Mutating a minibinder against an HPt domain-containing protein

The target is a bacterial HPt domain-containing protein.

Target sequence: MVDFNEILSNLRNEYIQQVGKDISLLISRLKEGSFDEPDLRNIAHKIRGSAGTYGIPELSELAAKAEDELKKEKPSGELLKQIGEEMEKLYDKLKIGDKK

Starting binder: NSSSSSSDSSDADKNQKKFIRRLGKQIKKHAEDNPDLKEQAIDFLKDQIKHIKKRVKDDPDNEDLKEIFEQLKEIFKNLAPDAYEDFMYLLLN

Predicted starting complex, target first:
């Protein structure tokens, strides 16, 4: 009777509460095209490393793209903005889905 | 406090270990009476083991990722030992 997706959804709610501030901060900074903040790479690294295991691999992939771009000598502000917009759409869907 | 950035990475990995431990408990609790849940959990574990193996390769000094890798394998092995052996053979060859 219990569905595996229900288990993931319940556990994912805890993930969003624990790292939701970091996700929102990353989204906001990426949408601004910001890239000269050392903490931003660390935030992207944290999300990259954990989101896929929580059952949200698309968020991990977007965070990986952001981290890789932020590591470049000349990051593209336009690409960072695009990544931030995609992350925002995904994060909004996660919040709606978790509310049920 | 610039050196605490490395500690923040460790905190995220600790949260991931807690998530995996709790997921393993839920799978163990429900899978015996739920064949569909068991199959969905196996598919999920296969995907996660592949992803974590890649991340351990990219960050070989990260002990938390190595521990997550072992936790995922242990959950899969306990859940479905024959499927686990088949998967690990294919993964490593």
């Amino acid at each position: 009777m219990v569905d595996f997706n229900e288990i993931l959804s319940n556990l994912r709610n805890e993930y969003i509460q624990q790292v939701g501030k970091d996700i929102s901060l990353l989204i906001s900074r990426l949408k601004e095209g910001s890239f000269d903040e050392p903490d931003l790479r660390n935030i992207a690294h944290k999300i990259r490393g954990s989101a896929g295991t929580y059952g949200i691999p698309e968020l991990s992939e977007l965070a990986a793209k952001a981290e890789d771009e932020l590591k470049k000598e000349k990051p593209s502000g336009e690409l960072l903005k695009q990544i931030g917009e995609e992350m925002e759409k995904l994060y909004d869907k996660l919040k709606i889905g978790d509310k049920k | 406090n610039s050196s605490s950035s490395s500690s923040d990475s460790s905190d995220a990995d600790k949260n991931q270990k807690k998530f995996i431990r709790r997921l393993g408990k839920q799978i163990k609790k429900h899978a015996e009476d739920n064949p569909d849940l068991k199959e969905q959990a196996i598919d999920f574990l296969k995907d996660q083991i592949k992803h974590i193996k890649k991340r351990v390769k990219d960050d070989p000094d990260n002990e938390d990722l190595k521990e997550i890798f072992e936790q995922l394998k242990e959950i899969f092995k306990n859940l479905a030992p024959d499927a686990y052996e088949d998967f690990m053979y294919l993964l490593l060859n």

All the structures and binding effects described here are computed predictions, and none has been measured.

The first mutant of the binder has tyrosine in place of Ile27 and valine in place of Ile52. The predicted outcome is much looser binding than the starting sequence, which serves as the working design. Ile27, in the binder's first helix, rests against the target's Phe4, while Ile52, in the second helix, has no stable partner. The mutant cannot be placed reliably on the target. Tyrosine may be too bulky beside Phe4, though the valine could also contribute.

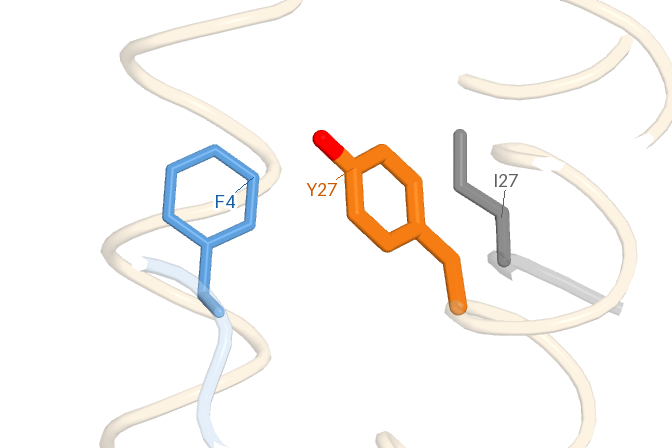
Tyrosine in place of Ile27 beside the target's Phe4, with the old side chain in gray, the new one in orange and the target in blue. Dashes in these pictures mark polar contacts in a single prediction; the text goes by what most predictions agree on, which may be fewer bonds.

Next come threonine in place of Gln40 and histidine in place of Gln48, both in the second helix. This mutant is predicted to bind less strongly. Gln40 hydrogen bonds to the backbone of the target's Phe4, and Gln48 to its Thr53 and the backbone of Gly52. The replacements may not reproduce those bonds, but their arrangement is too uncertain to tell.

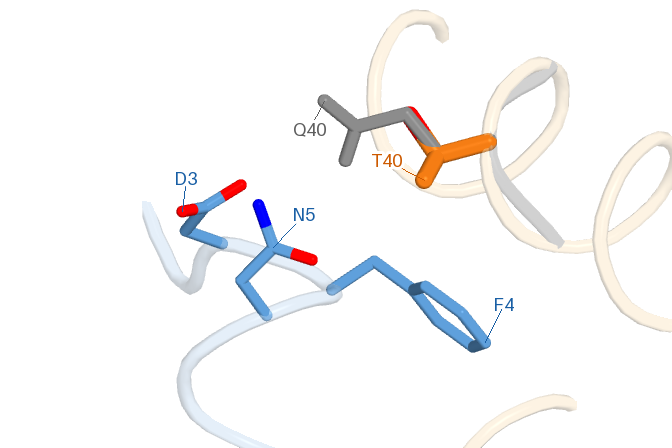
Threonine in place of Gln40, overlaid on the earlier pose, with target Asp3, Phe4 and Asn5.

Phenylalanine in place of Gln16, asparagine in place of Phe19 and tyrosine in place of His30 together reduce predicted binding sharply. Along the first helix, Gln16 hydrogen bonds to the target's Gly49 backbone and Thr53, Phe19 covers its Leu11, Thr53 and Tyr54, and His30 meets its Val2. No dependable complex emerges, perhaps partly because a small, polar asparagine cannot cover the patch that Phe19 does.

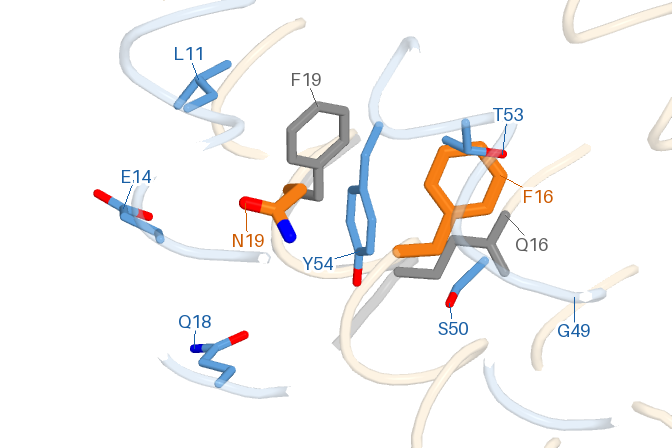
Phenylalanine in place of Gln16 and asparagine in place of Phe19, overlaid on the earlier pose, with target Leu11, Gly49, Thr53 and Tyr54.

With aspartate in place of Asn15, leucine in place of Gln16 and glutamate in place of Ala41, computed affinity comes out far behind the working design. The binding geometry is unresolved, but chemistry suggests two problems. Leucine cannot make glutamine's side-chain hydrogen bonds, and glutamate brings bulk and charge to where Ala41 touches the target's Phe4.

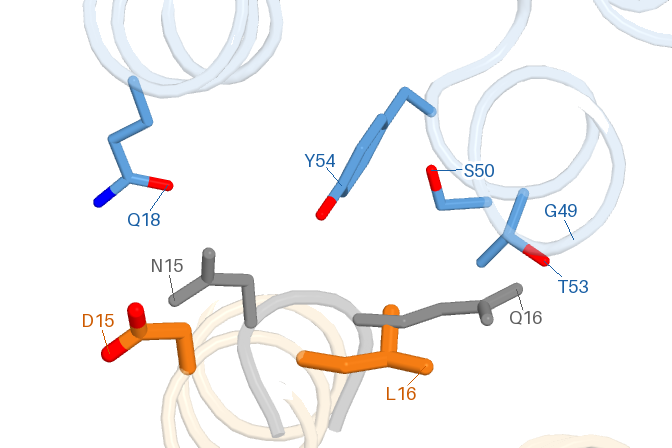
Leucine in place of Gln16 and aspartate in place of Asn15, overlaid on the earlier pose, with target Gln18, Thr53 and Tyr54.

Another mutant carries arginine in place of Gln16, serine in place of Arg22, tyrosine in place of Leu23 and alanine in place of Leu37. The prediction is a far looser binder, with no settled position on the target. Serine cannot keep Arg22's salt bridge to the target's Glu14. Both leucines touch the target's Phe4, so enlarging one and shrinking the other may also spoil the hydrophobic fit.

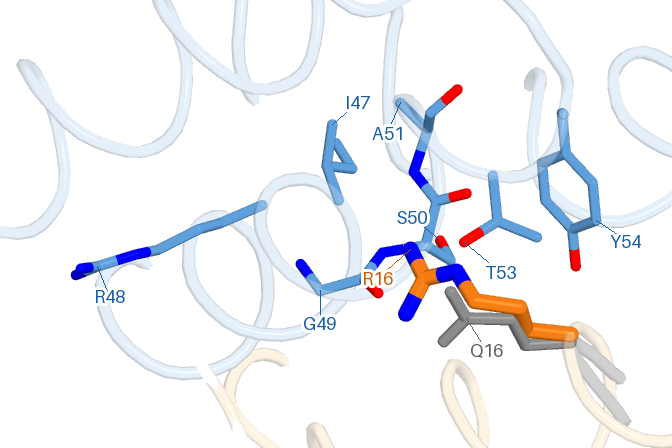
Arginine in place of Gln16, overlaid on the earlier pose, with target Gly49, Ser50, Thr53 and Tyr54.

The mutant with alanine in place of Ser9 and glutamine in place of Phe19 is expected to bind less strongly. Ser9 only grazes the target's His45, so the likelier cause is the loss of Phe19's nonpolar ring from the target's Leu11 and Tyr54. There is no trustworthy structure to confirm this.

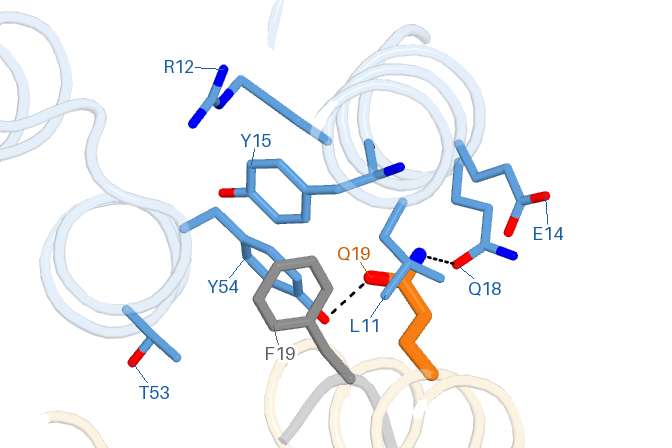
Glutamine in place of Phe19, with target Leu11, Thr53 and Tyr54.

Now take glutamate in place of Gln16, histidine in place of Gln26, phenylalanine in place of Leu37 and asparagine in place of Gln48. In this binder, the combination greatly boosts predicted binding, and it becomes the working design. Phe37 keeps leucine's contacts with the target's Asp3, Phe4 and Ile7 and also reaches Val2, while His26 stays on the target's Ile7. Glu16 gives up the bond to the target's Gly49 but lies against Ser50, Thr53 and Tyr54, still hydrogen bonding to Thr53. The shorter Asn48 bonds to that threonine's backbone.

The whole binder also shifts, so that its Asn15 bonds to the target's Gln18 and its His51 to the target's Gly49 backbone, while Gln40 loses its hydrogen bond. Broader nonpolar coverage and rearranged polar contacts may both help, and no single mutation can take the credit.

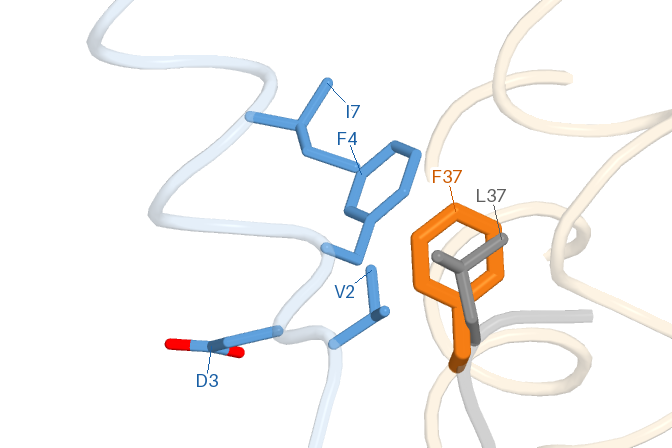
Phenylalanine in place of Leu37, with target Val2, Asp3, Phe4 and Ile7.

With arginine in place of Asn15, isoleucine in place of Leu23 and aspartate in place of Gln40, modelled affinity comes out about even, and the working design stays. Arg15 retains a hydrogen bond to the target's Gln18, and Ile23 touches its Leu8 as well as Phe4 and Leu11. Asp40 sits near the target's Asp3, where repulsion between negative charges might cancel any gain.

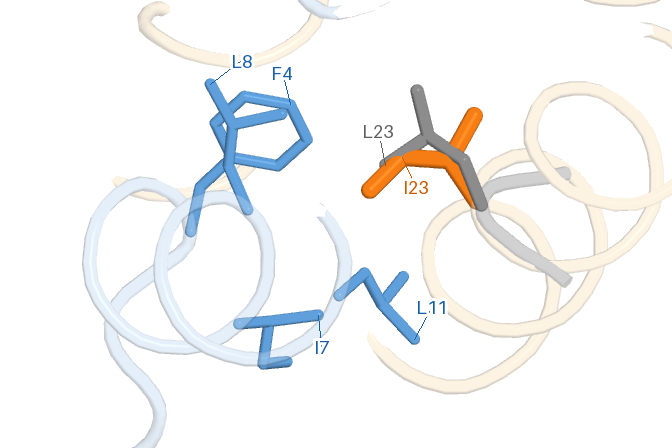
Isoleucine in place of Leu23, with target Phe4, Ile7, Leu8 and Leu11.

The next mutant has histidine in place of Glu16, leucine in place of His26, phenylalanine in place of Ile27 and valine in place of Phe44. The computed outcome is much looser binding, with no clear docking arrangement. Phe44 spans the target's Phe4, Leu8 and Gly55, probably beyond valine's reach. A ring at binder position 27 may again crowd the target's Phe4.

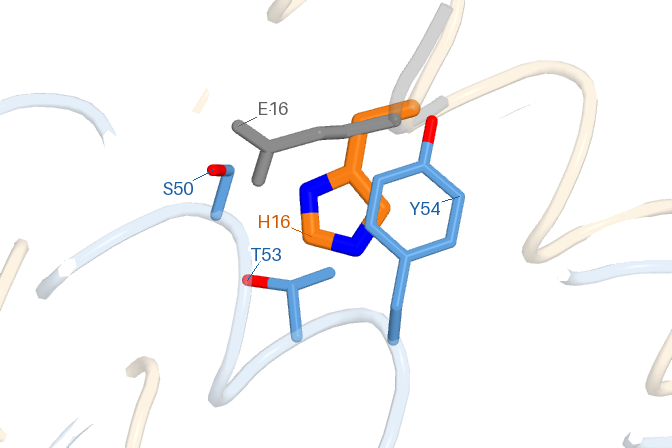
Histidine in place of Glu16, overlaid on the earlier pose, with target Ser50, Thr53 and Tyr54.

A mutant with histidine in place of Asn15, asparagine in place of Arg22 and leucine in place of Phe44 is predicted to bind far less strongly. Its placement is uncertain. Neutral asparagine cannot form a salt bridge with the target's Glu14, and leucine, although hydrophobic, may fill the space beside the target's Phe4 and Leu8 less well than a broad ring.

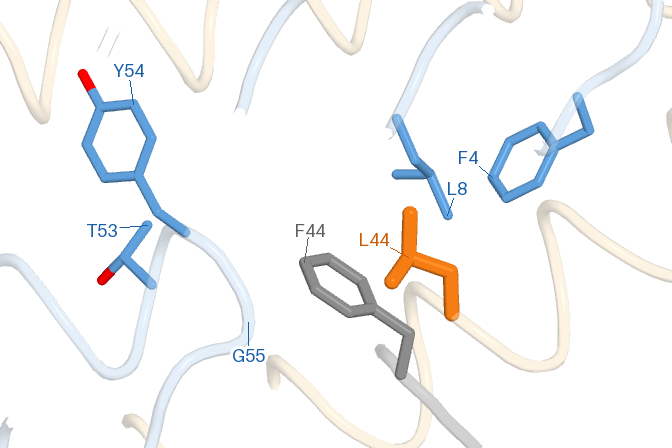
Leucine in place of Phe44, with target Phe4, Leu8 and Gly55.

Glutamine in place of Phe19, serine in place of Arg22 and leucine in place of Ile52 reduce modelled binding. Gln19 hydrogen bonds to the target's Glu14, Tyr54 and Leu11 backbone, but Ser22 loses steady contact and Leu52 only brushes the target's Thr53. New hydrogen bonds need not repay lost packing and a lost salt bridge, since polar groups must shed water to form them.

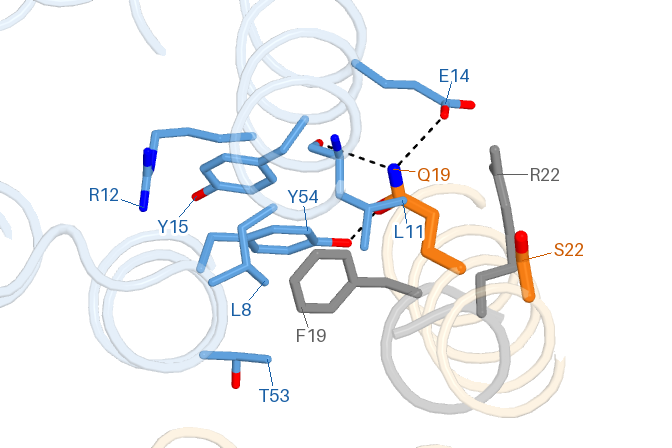
Glutamine in place of Phe19 and serine in place of Arg22, with target Leu11, Glu14 and Tyr54.

With glutamine in place of Arg22, proline in place of Gln40 and phenylalanine in place of Ile52, predicted affinity comes out roughly level, so these mutations are not kept. The new residues still touch the target's Leu11, Phe4 and Thr53, respectively. The salt bridge disappears, suggesting that it is either dispensable or offset by new packing, such as the binder's Phe44 against the target's Tyr54.

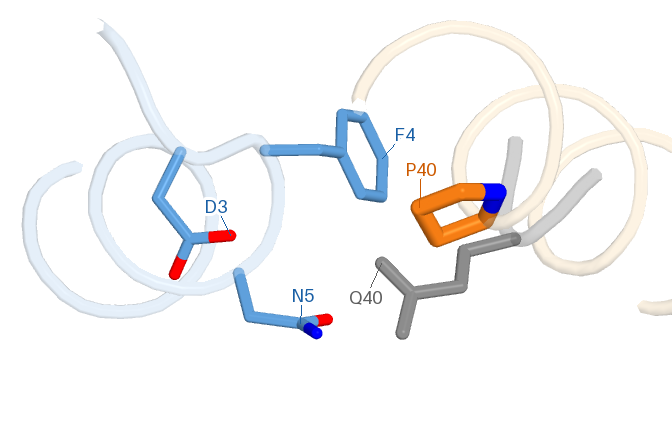
Proline in place of Gln40, with target Asp3, Phe4 and Asn5.

Next are valine in place of Asn15, isoleucine in place of His30, and leucine in place of both Gln40 and Ala41. The expected result is a much looser binder, and no reliable complex is found. Valine lacks asparagine's amide for bonding to the target's Gln18, and Leu41 may be too large for alanine's spot against the target's Phe4.

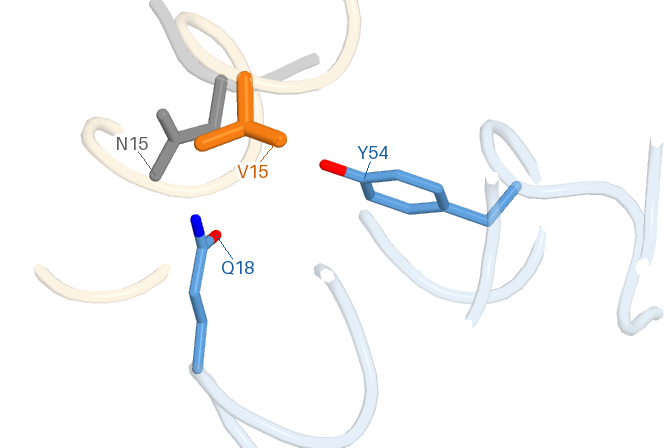
Valine in place of Asn15, overlaid on the earlier pose, with target Gln18 and Tyr54.

The mutant with histidine in place of both Phe37 and Gln40 is computed to bind far less strongly. Both original residues touch the target's Phe4, and Phe37 also covers its Val2, Asp3 and Ile7. The new contacts cannot be assigned, but histidine is smaller and more polar than phenylalanine and plausibly suits this mostly greasy patch poorly.

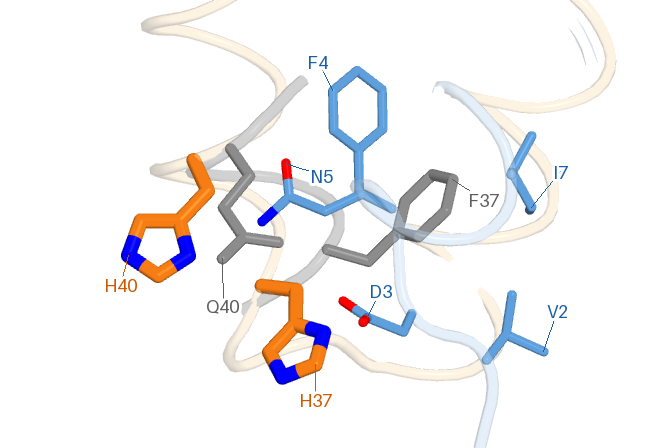
Histidine in place of Phe37 and Gln40, overlaid on the earlier pose, with target Val2, Asp3, Phe4 and Ile7.

Methionine in place of Glu16, arginine in place of both Leu23 and Ala41, and histidine in place of Arg55 cut predicted binding steeply. The mutant finds no definite position. The new arginines would push long, charged chains toward the target's Phe4, while the other mutations threaten the hydrogen bonds that Glu16 and Arg55 make to its Thr53.

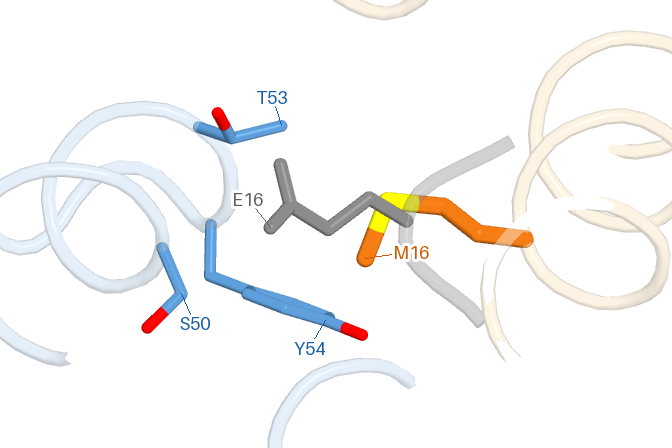
Methionine in place of Glu16, overlaid on the earlier pose, with target Ser50, Thr53 and Tyr54.

Another mutant combines methionine in place of Glu16, tyrosine in place of Phe19, glycine in place of the loop residue Asn34 and tyrosine in place of Arg55. Its modelled affinity falls far behind the working design. Tyr19 still meets the target's Leu11 and Tyr54, Met16 its Ser50 and Thr53, and Tyr55 its Gly49. However, the hydrogen bonds from binder positions 16 and 55 are gone, which suggests that contact alone is not enough around Thr53.

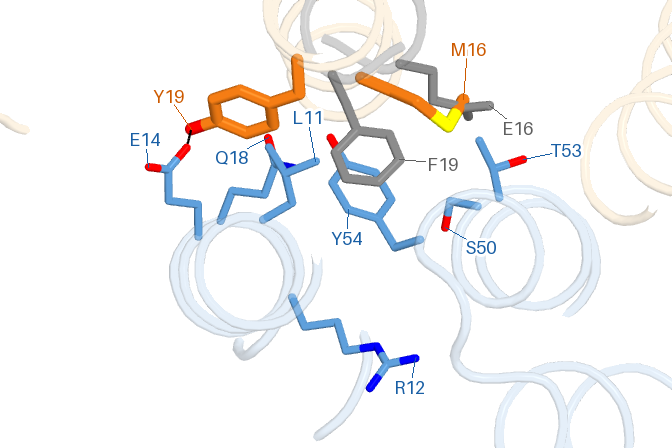
Tyrosine in place of Phe19 and methionine in place of Glu16, with target Leu11, Glu14, Ser50, Thr53 and Tyr54.

Then comes methionine in place of both Phe19 and Gln40. The prediction is a tighter binder, and both mutations join the working design. Met19 lies against the target's Leu11, Thr53 and Tyr54, and Met40 against its Phe4 and Asn5. These flexible, nonpolar chains may mould well to the surface. Elsewhere, the binder's Phe44 reaches the target's Leu11 and Asp59 bonds to the target's His45, although Asn15 and Glu16 lose their bonds to the target's Gln18 and Thr53.

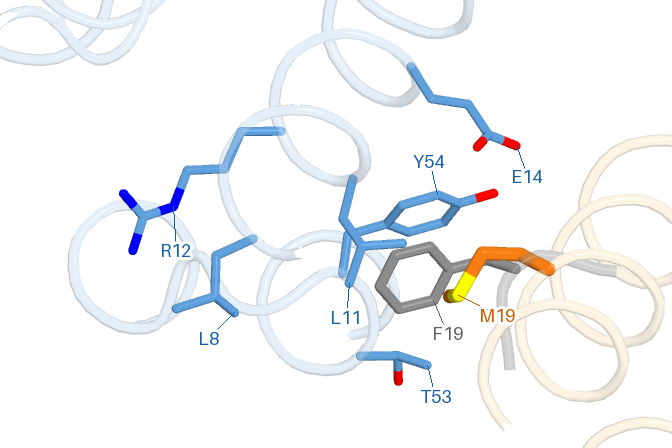
Methionine in place of Phe19, with target Leu11, Thr53 and Tyr54.

The mutant with valine in place of Ala41 and asparagine in place of both His51 and Asp59 is expected to bind much less strongly. His51 bonds to the target's Gly49 backbone and Asp59, in a loop, to its His45. Both links may suffer, and even valine may crowd the target's Phe4, but the complex is too poorly defined to say.

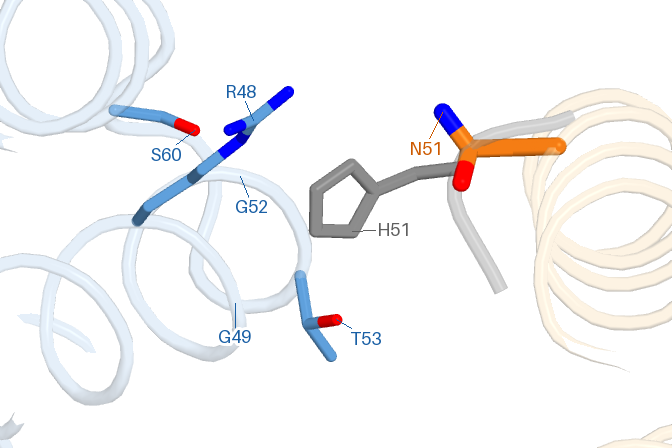
Asparagine in place of His51, with target Gly49, Gly52 and Thr53.

Serine in place of Asn1, arginine in place of Asn15 and asparagine in place of Ile52 together boost predicted binding and are carried forward. Where Ile52 now only skims the target's Thr53, Asn52 hydrogen bonds to it, and Glu16 regains its own bond there. Ser1 has no lasting contact and Arg15 scarcely meets the target's Gln18 and Tyr54, so Asn52 is the likeliest contributor, though it is not tested alone.

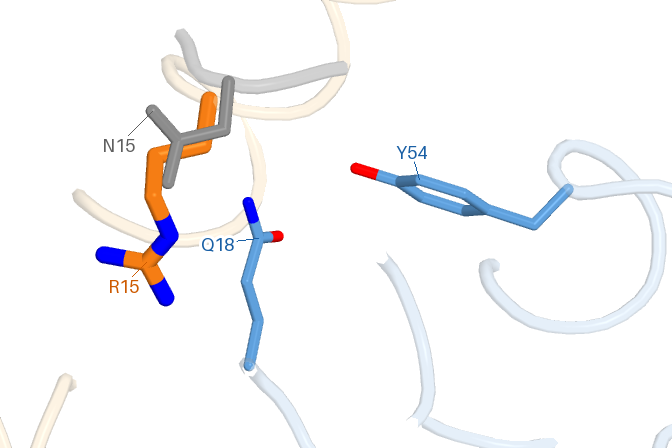
Arginine in place of Asn15, with target Gln18 and Tyr54.

That mutant is the best design overall, with a confidently modelled interface and far stronger predicted binding than the start.

Final binder: SSSSSSSDSSDADKREKKMIRRLGKHIKKHAEDNPDFKEMAIDFLKDNIKHNKKRVKDDPDNEDLKEIFEQLKEIFKNLAPDAYEDFMYLLLN

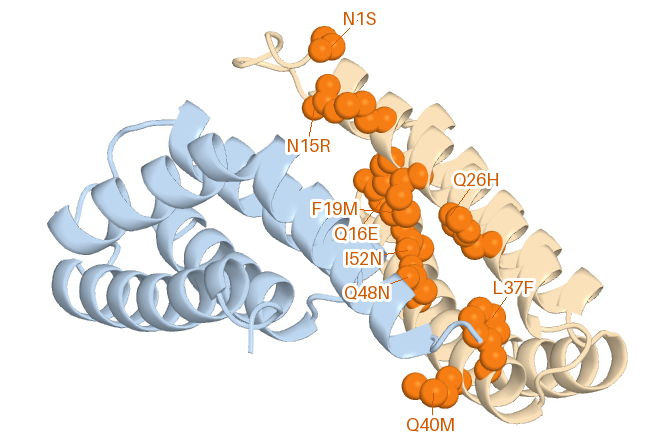
The final complex, with the target in pale blue, the binder in pale orange and the side chains that differ from the start as orange spheres.

The predictions favor a binder that serves two areas of this target, although grouped mutations make each preference an inference. The target's hydrophobic stretch of Val2, Phe4, Ile7, Leu8 and Leu11 calls for well-fitted nonpolar side chains: phenylalanine at binder positions 37 and 44, methionine at 19 and 40, isoleucine at 27 and a small alanine at 41. The area around the target's Gly49 and Thr53 calls for hydrogen bonding partners, supplied by the binder's Glu16, Asn48, His51, Asn52 and Arg55. The binder's Arg22 and Asp59 add polar links to the target's Glu14 and His45.

The predictions argue against enlarging the binder's Ala41, putting an aromatic ring at 27, shrinking Phe37 or Phe44, and placing polar or charged residues at 19 or 23. They also favor keeping glutamate at 16 and arginine at 55 over nonpolar or aromatic replacements, preserving the hydrogen bonds around the target's Thr53.